The starting design was a 120-residue nanobody modelled against a YbjN domain-containing protein from Vogesella, with its CDR3 lying along the target's strands and an adjoining loop.

Target: MKQHLLAALAGFALLAPLAQAADTLVDAGNPKALYELARGFGSAELGTSEKGNPKIKGRMEGMGYTIFFLQCENGKKCRDVQFSAGWEGYDINQAQINDWNRRKNYSKAYLDEVNDPILEMDVVMNPGISTAAFERAFNLWKLALKDFRKQVLKVED

Starting nanobody: QVQLQESGGGLVQPGGSLRLSCAASGSSYRINRMGWYRQAPGKQREQVATITSGGSTKYADSVKGRFTISRDNAKNTVYLQMNSLKPEDTAVYYCNAKVSEGNNILGSSWGQGTQVTVSS

A model of the two together, with the target as the first chain:
Amino acid sequence: MKQHLLAALAGFALLAPLAQAADTLVDAGNPKALYELARGFGSAELGTSEKGNPKIKGRMEGMGYTIFFLQCENGKKCRDVQFSAGWEGYDINQAQINDWNRRKNYSKAYLDEVNDPILEMDVVMNPGISTAAFERAFNLWKLALKDFRKQVLKVED
Amino acid sequence: QVQLQESGGGLVQPGGSLRLSCAASGSSYRINRMGWYRQAPGKQREQVATITSGGSTKYADSVKGRFTISRDNAKNTVYLQMNSLKPEDTAVYYCNAKVSEGNNILGSSWGQGTQVTVSS
Repeated sequence: MKQHLLAALAGFALLAPLAQAADTLVDAGNPKALYELARGFGSAELGTSEKGNPKIKGRMEGMGYTIFFLQCENGKKCRDVQFSAGWEGYDINQAQINDWNRRKNYSKAYLDEVNDPILEMDVVMNPGISTAAFERAFNLWKLALKDFRKQVLKVED
Repeated sequence: QVQLQESGGGLVQPGGSLRLSCAASGSSYRINRMGWYRQAPGKQREQVATITSGGSTKYADSVKGRFTISRDNAKNTVYLQMNSLKPEDTAVYYCNAKVSEGNNILGSSWGQGTQVTVSS
């Protein structure tokens, strides 16, 4: 605990990655790097979509989500990513979806063809963003998941 | 990935009956919701009937009392018994299955569709 105040500065040898993370760039062309970051927020699995693009299946806050890789060239050199989650068994209408989209930043919601709610958040990454910026995107996604569950799906906790 | 195999469509006279079947395979996760949807030419795809693994059902108002959805969980197969068929029921009928953990969707799949034509 008292070592940890010195660790804020001398623990930049241990915490130096956090200060240096602001200088390190990540992009969607390196799915493994993004997968390793996702593992810091919960379990994650790196895989491939039906189109042959990378994807990451993750869990955070007891909820599953997927990171889709966008604007790829034959499954490589992807430019951006999209966080996505969906739920079934709720009776959600268009007015609730529109209310969410009017009040919330960063994410969008819609009902799919079978009227299940979908929550998405795109992250523009090309030609690279800081690791810290991408970690912020994970934190924004976590908040969006929690808020959607509570405010739209009406599930407490 | 869940694969869906539909069968049972065809041509039938008004007032007749058909039974559609849709078998799901290829998933290690529980298939929670299965259902039937239909699309007539020039129209949007619409829900016809859904059923959960626990047996809870939902029907479109236009088919209530005429159509019955049922499910065999051991075979991962859903059925749609269609009675008192009308020309308005003419459409391609699609099966959908949702693979979920609790209410959190892990995946969704569509069948290729089966044609139902109700004509004199």

Numbering runs sequentially along each chain, without an antibody scheme. Binder N103 and I105 formed backbone hydrogen bonds with target E88 and G86, respectively. Binder R33 and K98 made salt bridges to an acidic target patch of E88, D112 and D116, while framework Y37 and W110 rested against target V114. All structures and binding effects described here came from computational prediction, not from experiments.

Round 1 tested N32G in CDR1, which left predicted binding essentially unchanged. Glycine gave up the asparagine's hydrogen bond to target E88, and other contacts were traded, including a new hydrogen bond from binder S109 to target E50. The lost bond seemed dispensable or compensated, and the starting design remained the running best.

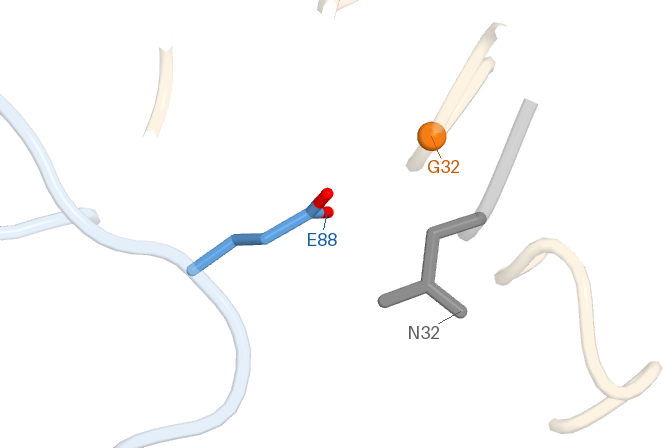
N32G beside target E88, with the old side chain gray, the new one orange and the target's residues blue. In every panel, a dashed line is a polar contact in that particular model; the description keeps to bonds found in a majority of the models.

In round 2, I105M was predicted to weaken binding greatly. Isoleucine had nestled against target G86, W87, E88 and D116, whereas the methionine variant could not be placed reliably. A longer, more flexible side chain may fit this spot poorly.

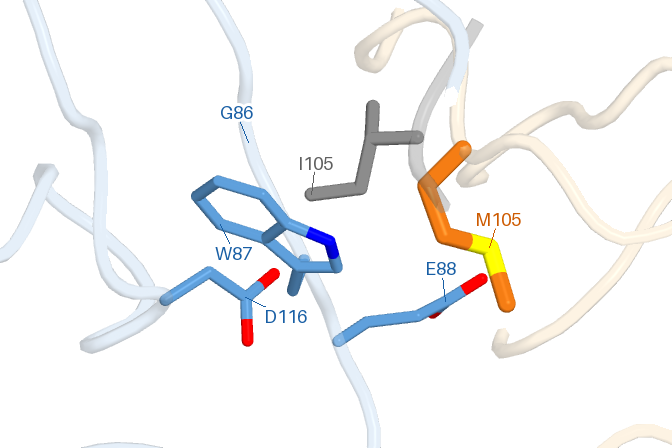
I105M with target G86, W87, E88 and D116.

Round 3 combined N32K+R33K+I105V, and the modelled interface deteriorated sharply. All three original residues had touched target E88, and no dependable binding arrangement emerged without them. Keeping a positive charge at 33 and a branched side chain at 105 was not enough, though no single replacement could be blamed.

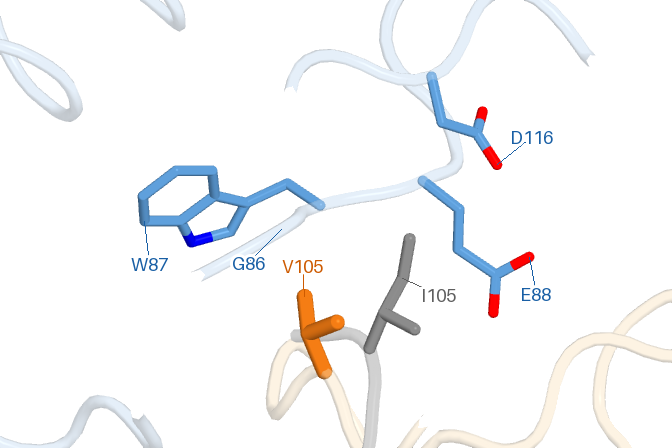
I105V with target G86, W87, E88 and D116.

N103P, in round 4, was expected to reduce affinity severely. Asparagine had bonded to the backbone of target E88 and leaned on target Y90; with proline, the nanobody's position became uncertain. Proline lacks a backbone NH and restricts the chain's shape, either of which could have disturbed the loop.

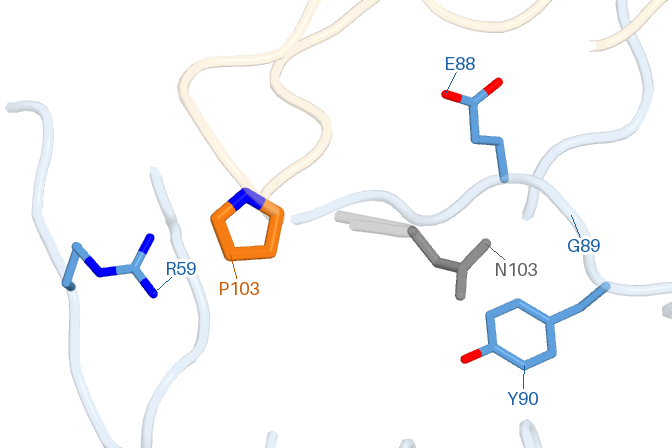
N103P with target R59, E88, G89 and Y90.

Round 5 tried N103D, which was predicted to strengthen binding and became the running best. The nanobody shifted, and the aspartate exchanged target E88 and Y90 for a salt bridge with target R59. Binder E101, formerly paired with R59, moved to target K55. Engaging both basic residues plausibly outweighed the bonds lost at E88.

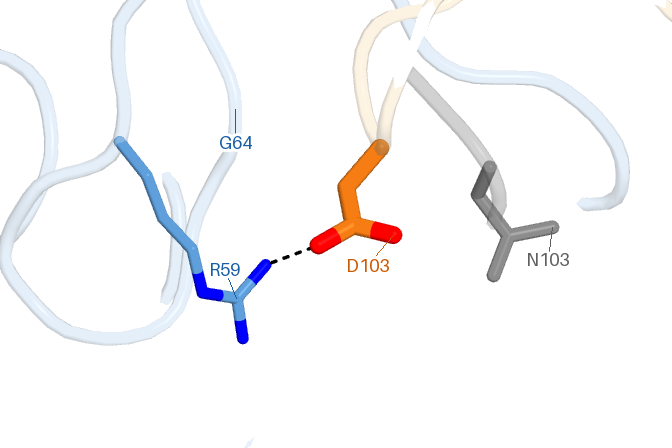
N103D with target R59 and G64.

With Y29H+R33K+E101Y in round 6, the modelled interface became far poorer. Binder positions 29 and 101 both lost their bonds to target K55, and K33 paired with target E88 where arginine had reached target D116. The pose moved too, so the individual costs could not be separated.

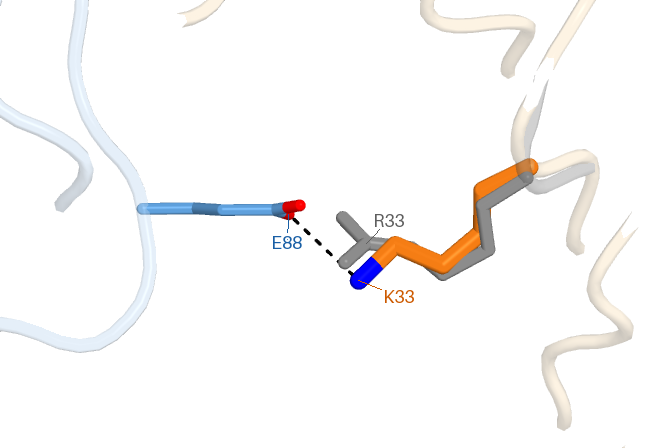
R33K beside target E88.

Round 7 introduced K58N+D103G+N104Q, and expected affinity fell steeply. Binder position 58 had no consistent target contact before or after. Glycine gave up the salt bridge to target R59 for a backbone bond to target E88, while glutamine settled against target G64 and W87, losing asparagine's bonds to target T66, S84 and G86. Any of these changes could have contributed.

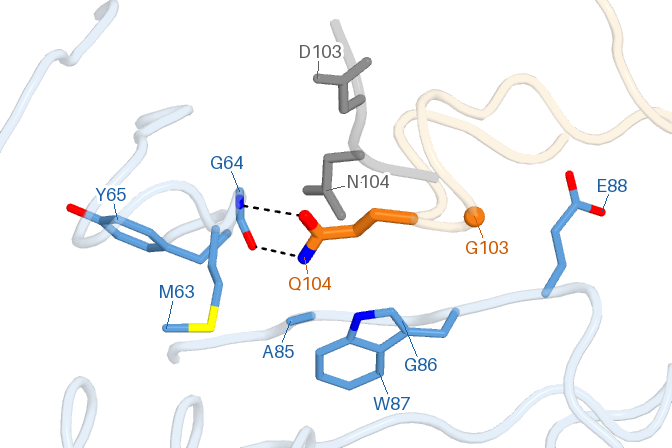
N104Q and D103G with target M63, G64, Y65 and A85 to E88.

In round 8, S100T+D103N+L106F was predicted to weaken binding. Threonine gained contact with target E88, and phenylalanine with target K57 and G64, but restoring asparagine removed the salt bridge from position 103 to target R59. Undoing round 5 may explain the decline, although that reversal was not tested alone here.

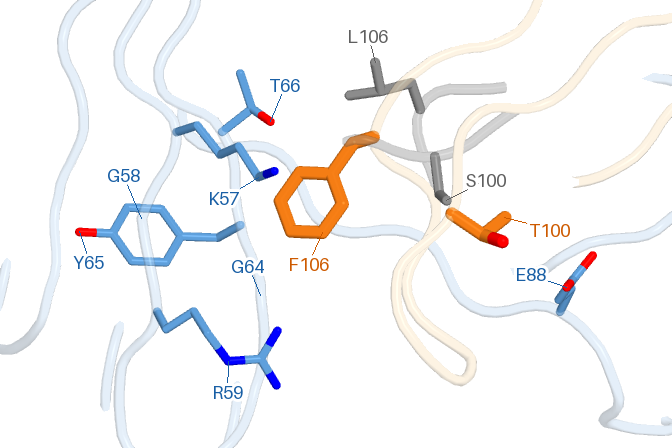
L106F and S100T with target residues including K57, R59, G64 and E88.

Round 9 made the single replacement L106D, and predicted binding dropped heavily. Leucine had only grazed target T66 and F68, yet the aspartate variant had no reliable placement. Such light contacts did not explain so large a loss.

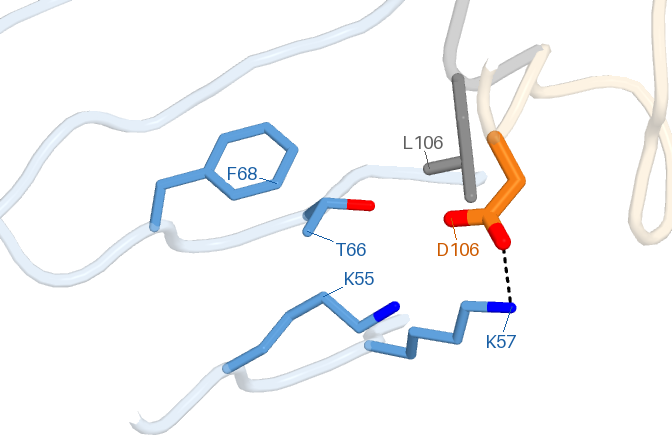
L106D with target K55, K57, T66 and F68.

L106Y followed in round 10 and was expected to reduce affinity greatly. Tyrosine hydrogen-bonded to target K55 and lay against target F68, engaging the target more than leucine had. The contacts offered no explanation for the decline.

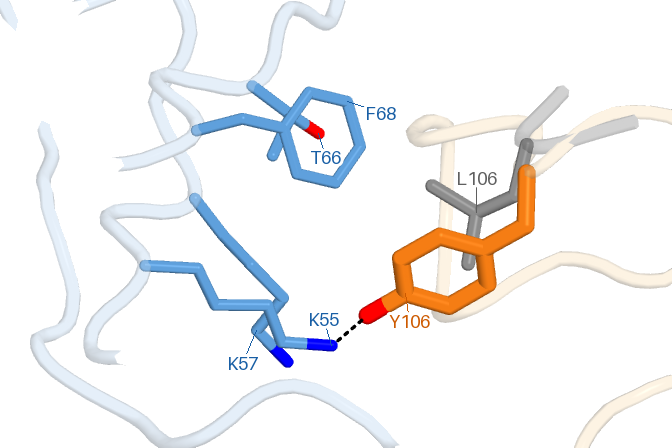
L106Y with target K55, K57, T66 and F68.

Round 11 tested D103L, and the modelled interface deteriorated badly. Leucine could not keep the salt bridge to target R59, and the complex was no longer predicted with confidence. A hydrophobic side chain probably suited these polar surroundings poorly.

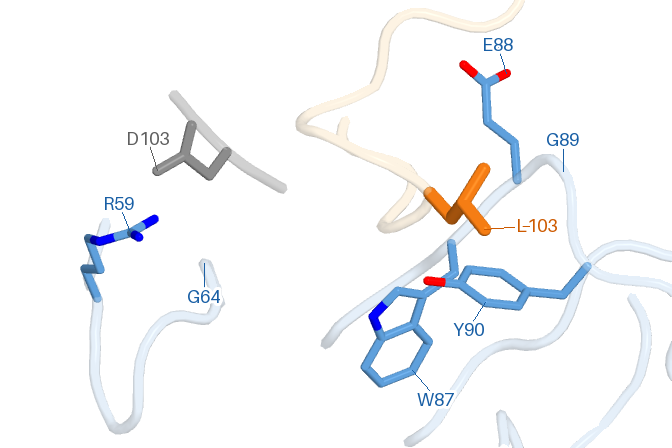
D103L with target R59, G64 and W87 to Y90.

E101W, in round 12, was predicted to weaken binding by a wide margin. Glutamate had paired with target K55 and touched target K57, whereas tryptophan merely brushed target R59. As the nanobody shifted, binder D103 also lost R59, suggesting that the two salt bridges from round 5 depended on a shared pose.

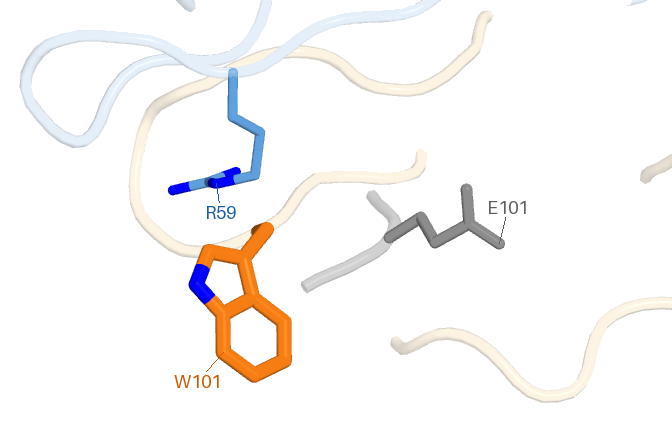
E101W beside target R59.

Round 13 combined K98R+N104Q+L106D, which was expected to enhance affinity, and all three joined D103 in the running best. Arginine kept the salt bridges to target D112 and D116 and added contact with target E88. Glutamine bonded to the backbone of target G64 and rested on target W87, while D106 paired with target K57. In the shifted pose, binder R33 and S100 regained bonds to E88, and binder E101 and D103 lost their salt bridges.

L106D had fared very poorly alone, as had the combination containing N104Q in round 7. Their value therefore seemed to depend on their neighbours, and no replacement could be credited individually.

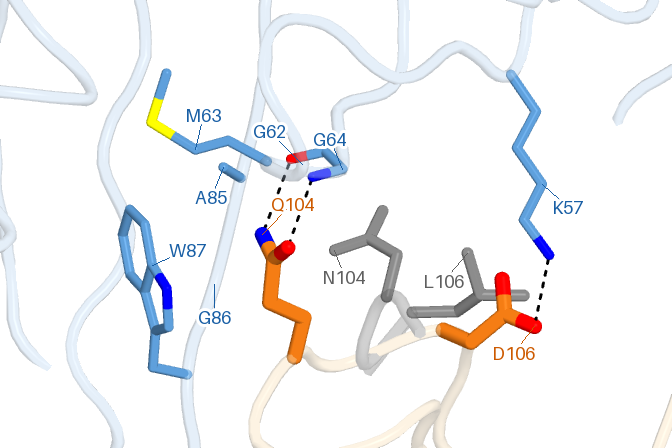
N104Q and L106D with target K57, G62 to G64 and A85 to W87.

In round 14, I105Y brought a large fall in expected affinity. Isoleucine had held its backbone bond to target G86 and its place against target W87 and D116; tyrosine left the binding mode unresolved. Together with the methionine result, this suggested a site selective for shape.

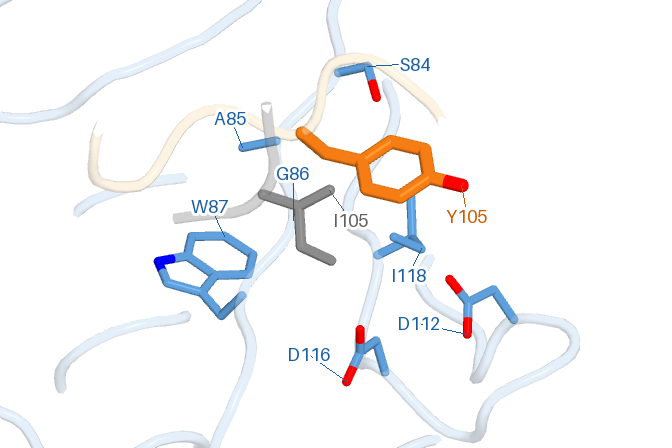
I105Y with target S84 to W87, D112, D116 and I118.

Round 15 tried R33H, which was predicted to make binding much weaker. Arginine had formed salt bridges with target E88 and D116, but histidine scarcely reached E88, and binder W110 lost a hydrogen bond to target E113. A shorter, mostly neutral side chain probably could not serve this acidic patch.

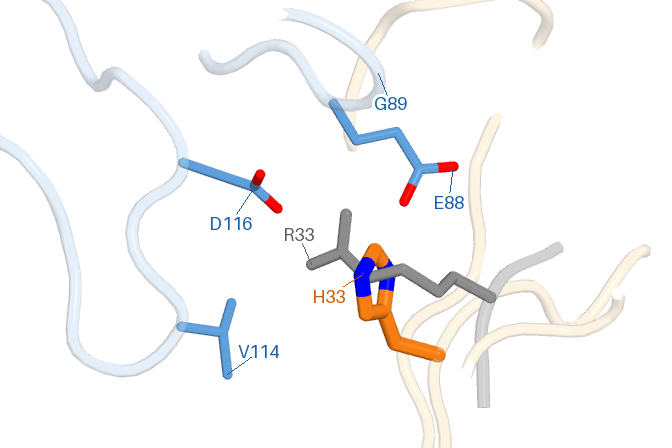
R33H with target E88, G89, V114 and D116.

With N96H in round 16, the modelled interface improved, giving a new running best. Asparagine had hardly met target V114, whereas histidine lay against it. The larger ring probably filled space around this valine, which binder Y37 and W110 also contacted.

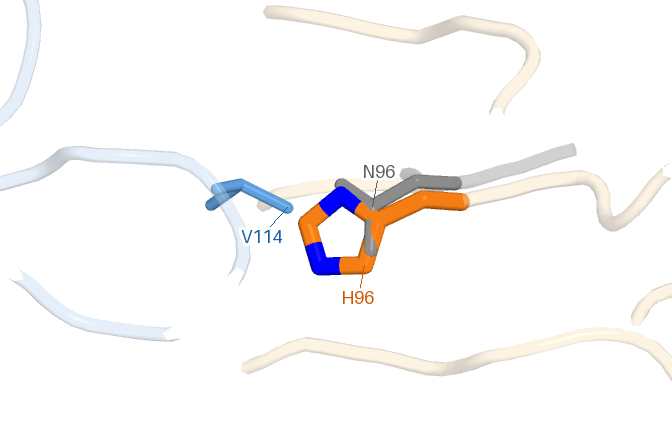
N96H beside target V114.

The best design overall carried N96H+K98R+N103D+N104Q+L106D. Its interface was confidently modelled, and its predicted binding was far better than that of the starting design.

Final nanobody: QVQLQESGGGLVQPGGSLRLSCAASGSSYRINRMGWYRQAPGKQREQVATITSGGSTKYADSVKGRFTISRDNAKNTVYLQMNSLKPEDTAVYYCHARVSEGDQIDGSSWGQGTQVTVSS

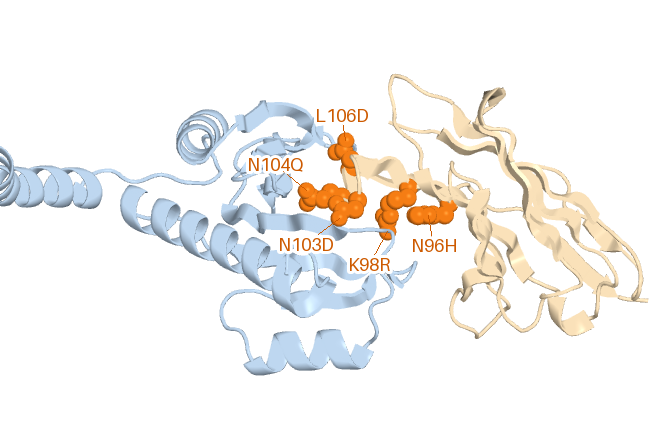
The final complex, with the target pale blue, the binder pale orange and side chains that differ from the start as orange spheres.

Against this target, the predictions favored long, positive side chains at binder positions 33 and 98, facing target E88, D112 and D116. They also favored a CDR3 backbone paired with target G86 and E88, with isoleucine at 105 against target W87. Around target V114, histidine at binder position 96 was preferred to asparagine, alongside the untested binder rings Y37 and W110.

Aspartate was the best residue tried at binder position 103, although its partners changed with the pose, ending as target E88 and Y90. Binder Q104, against target G64 and W87, and binder D106, against target K57, were favored only as a set with R98. The predictions argued against methionine or tyrosine at 105, proline or leucine at 103, histidine at 33, tryptophan at 101, and tyrosine or an unaccompanied aspartate at 106.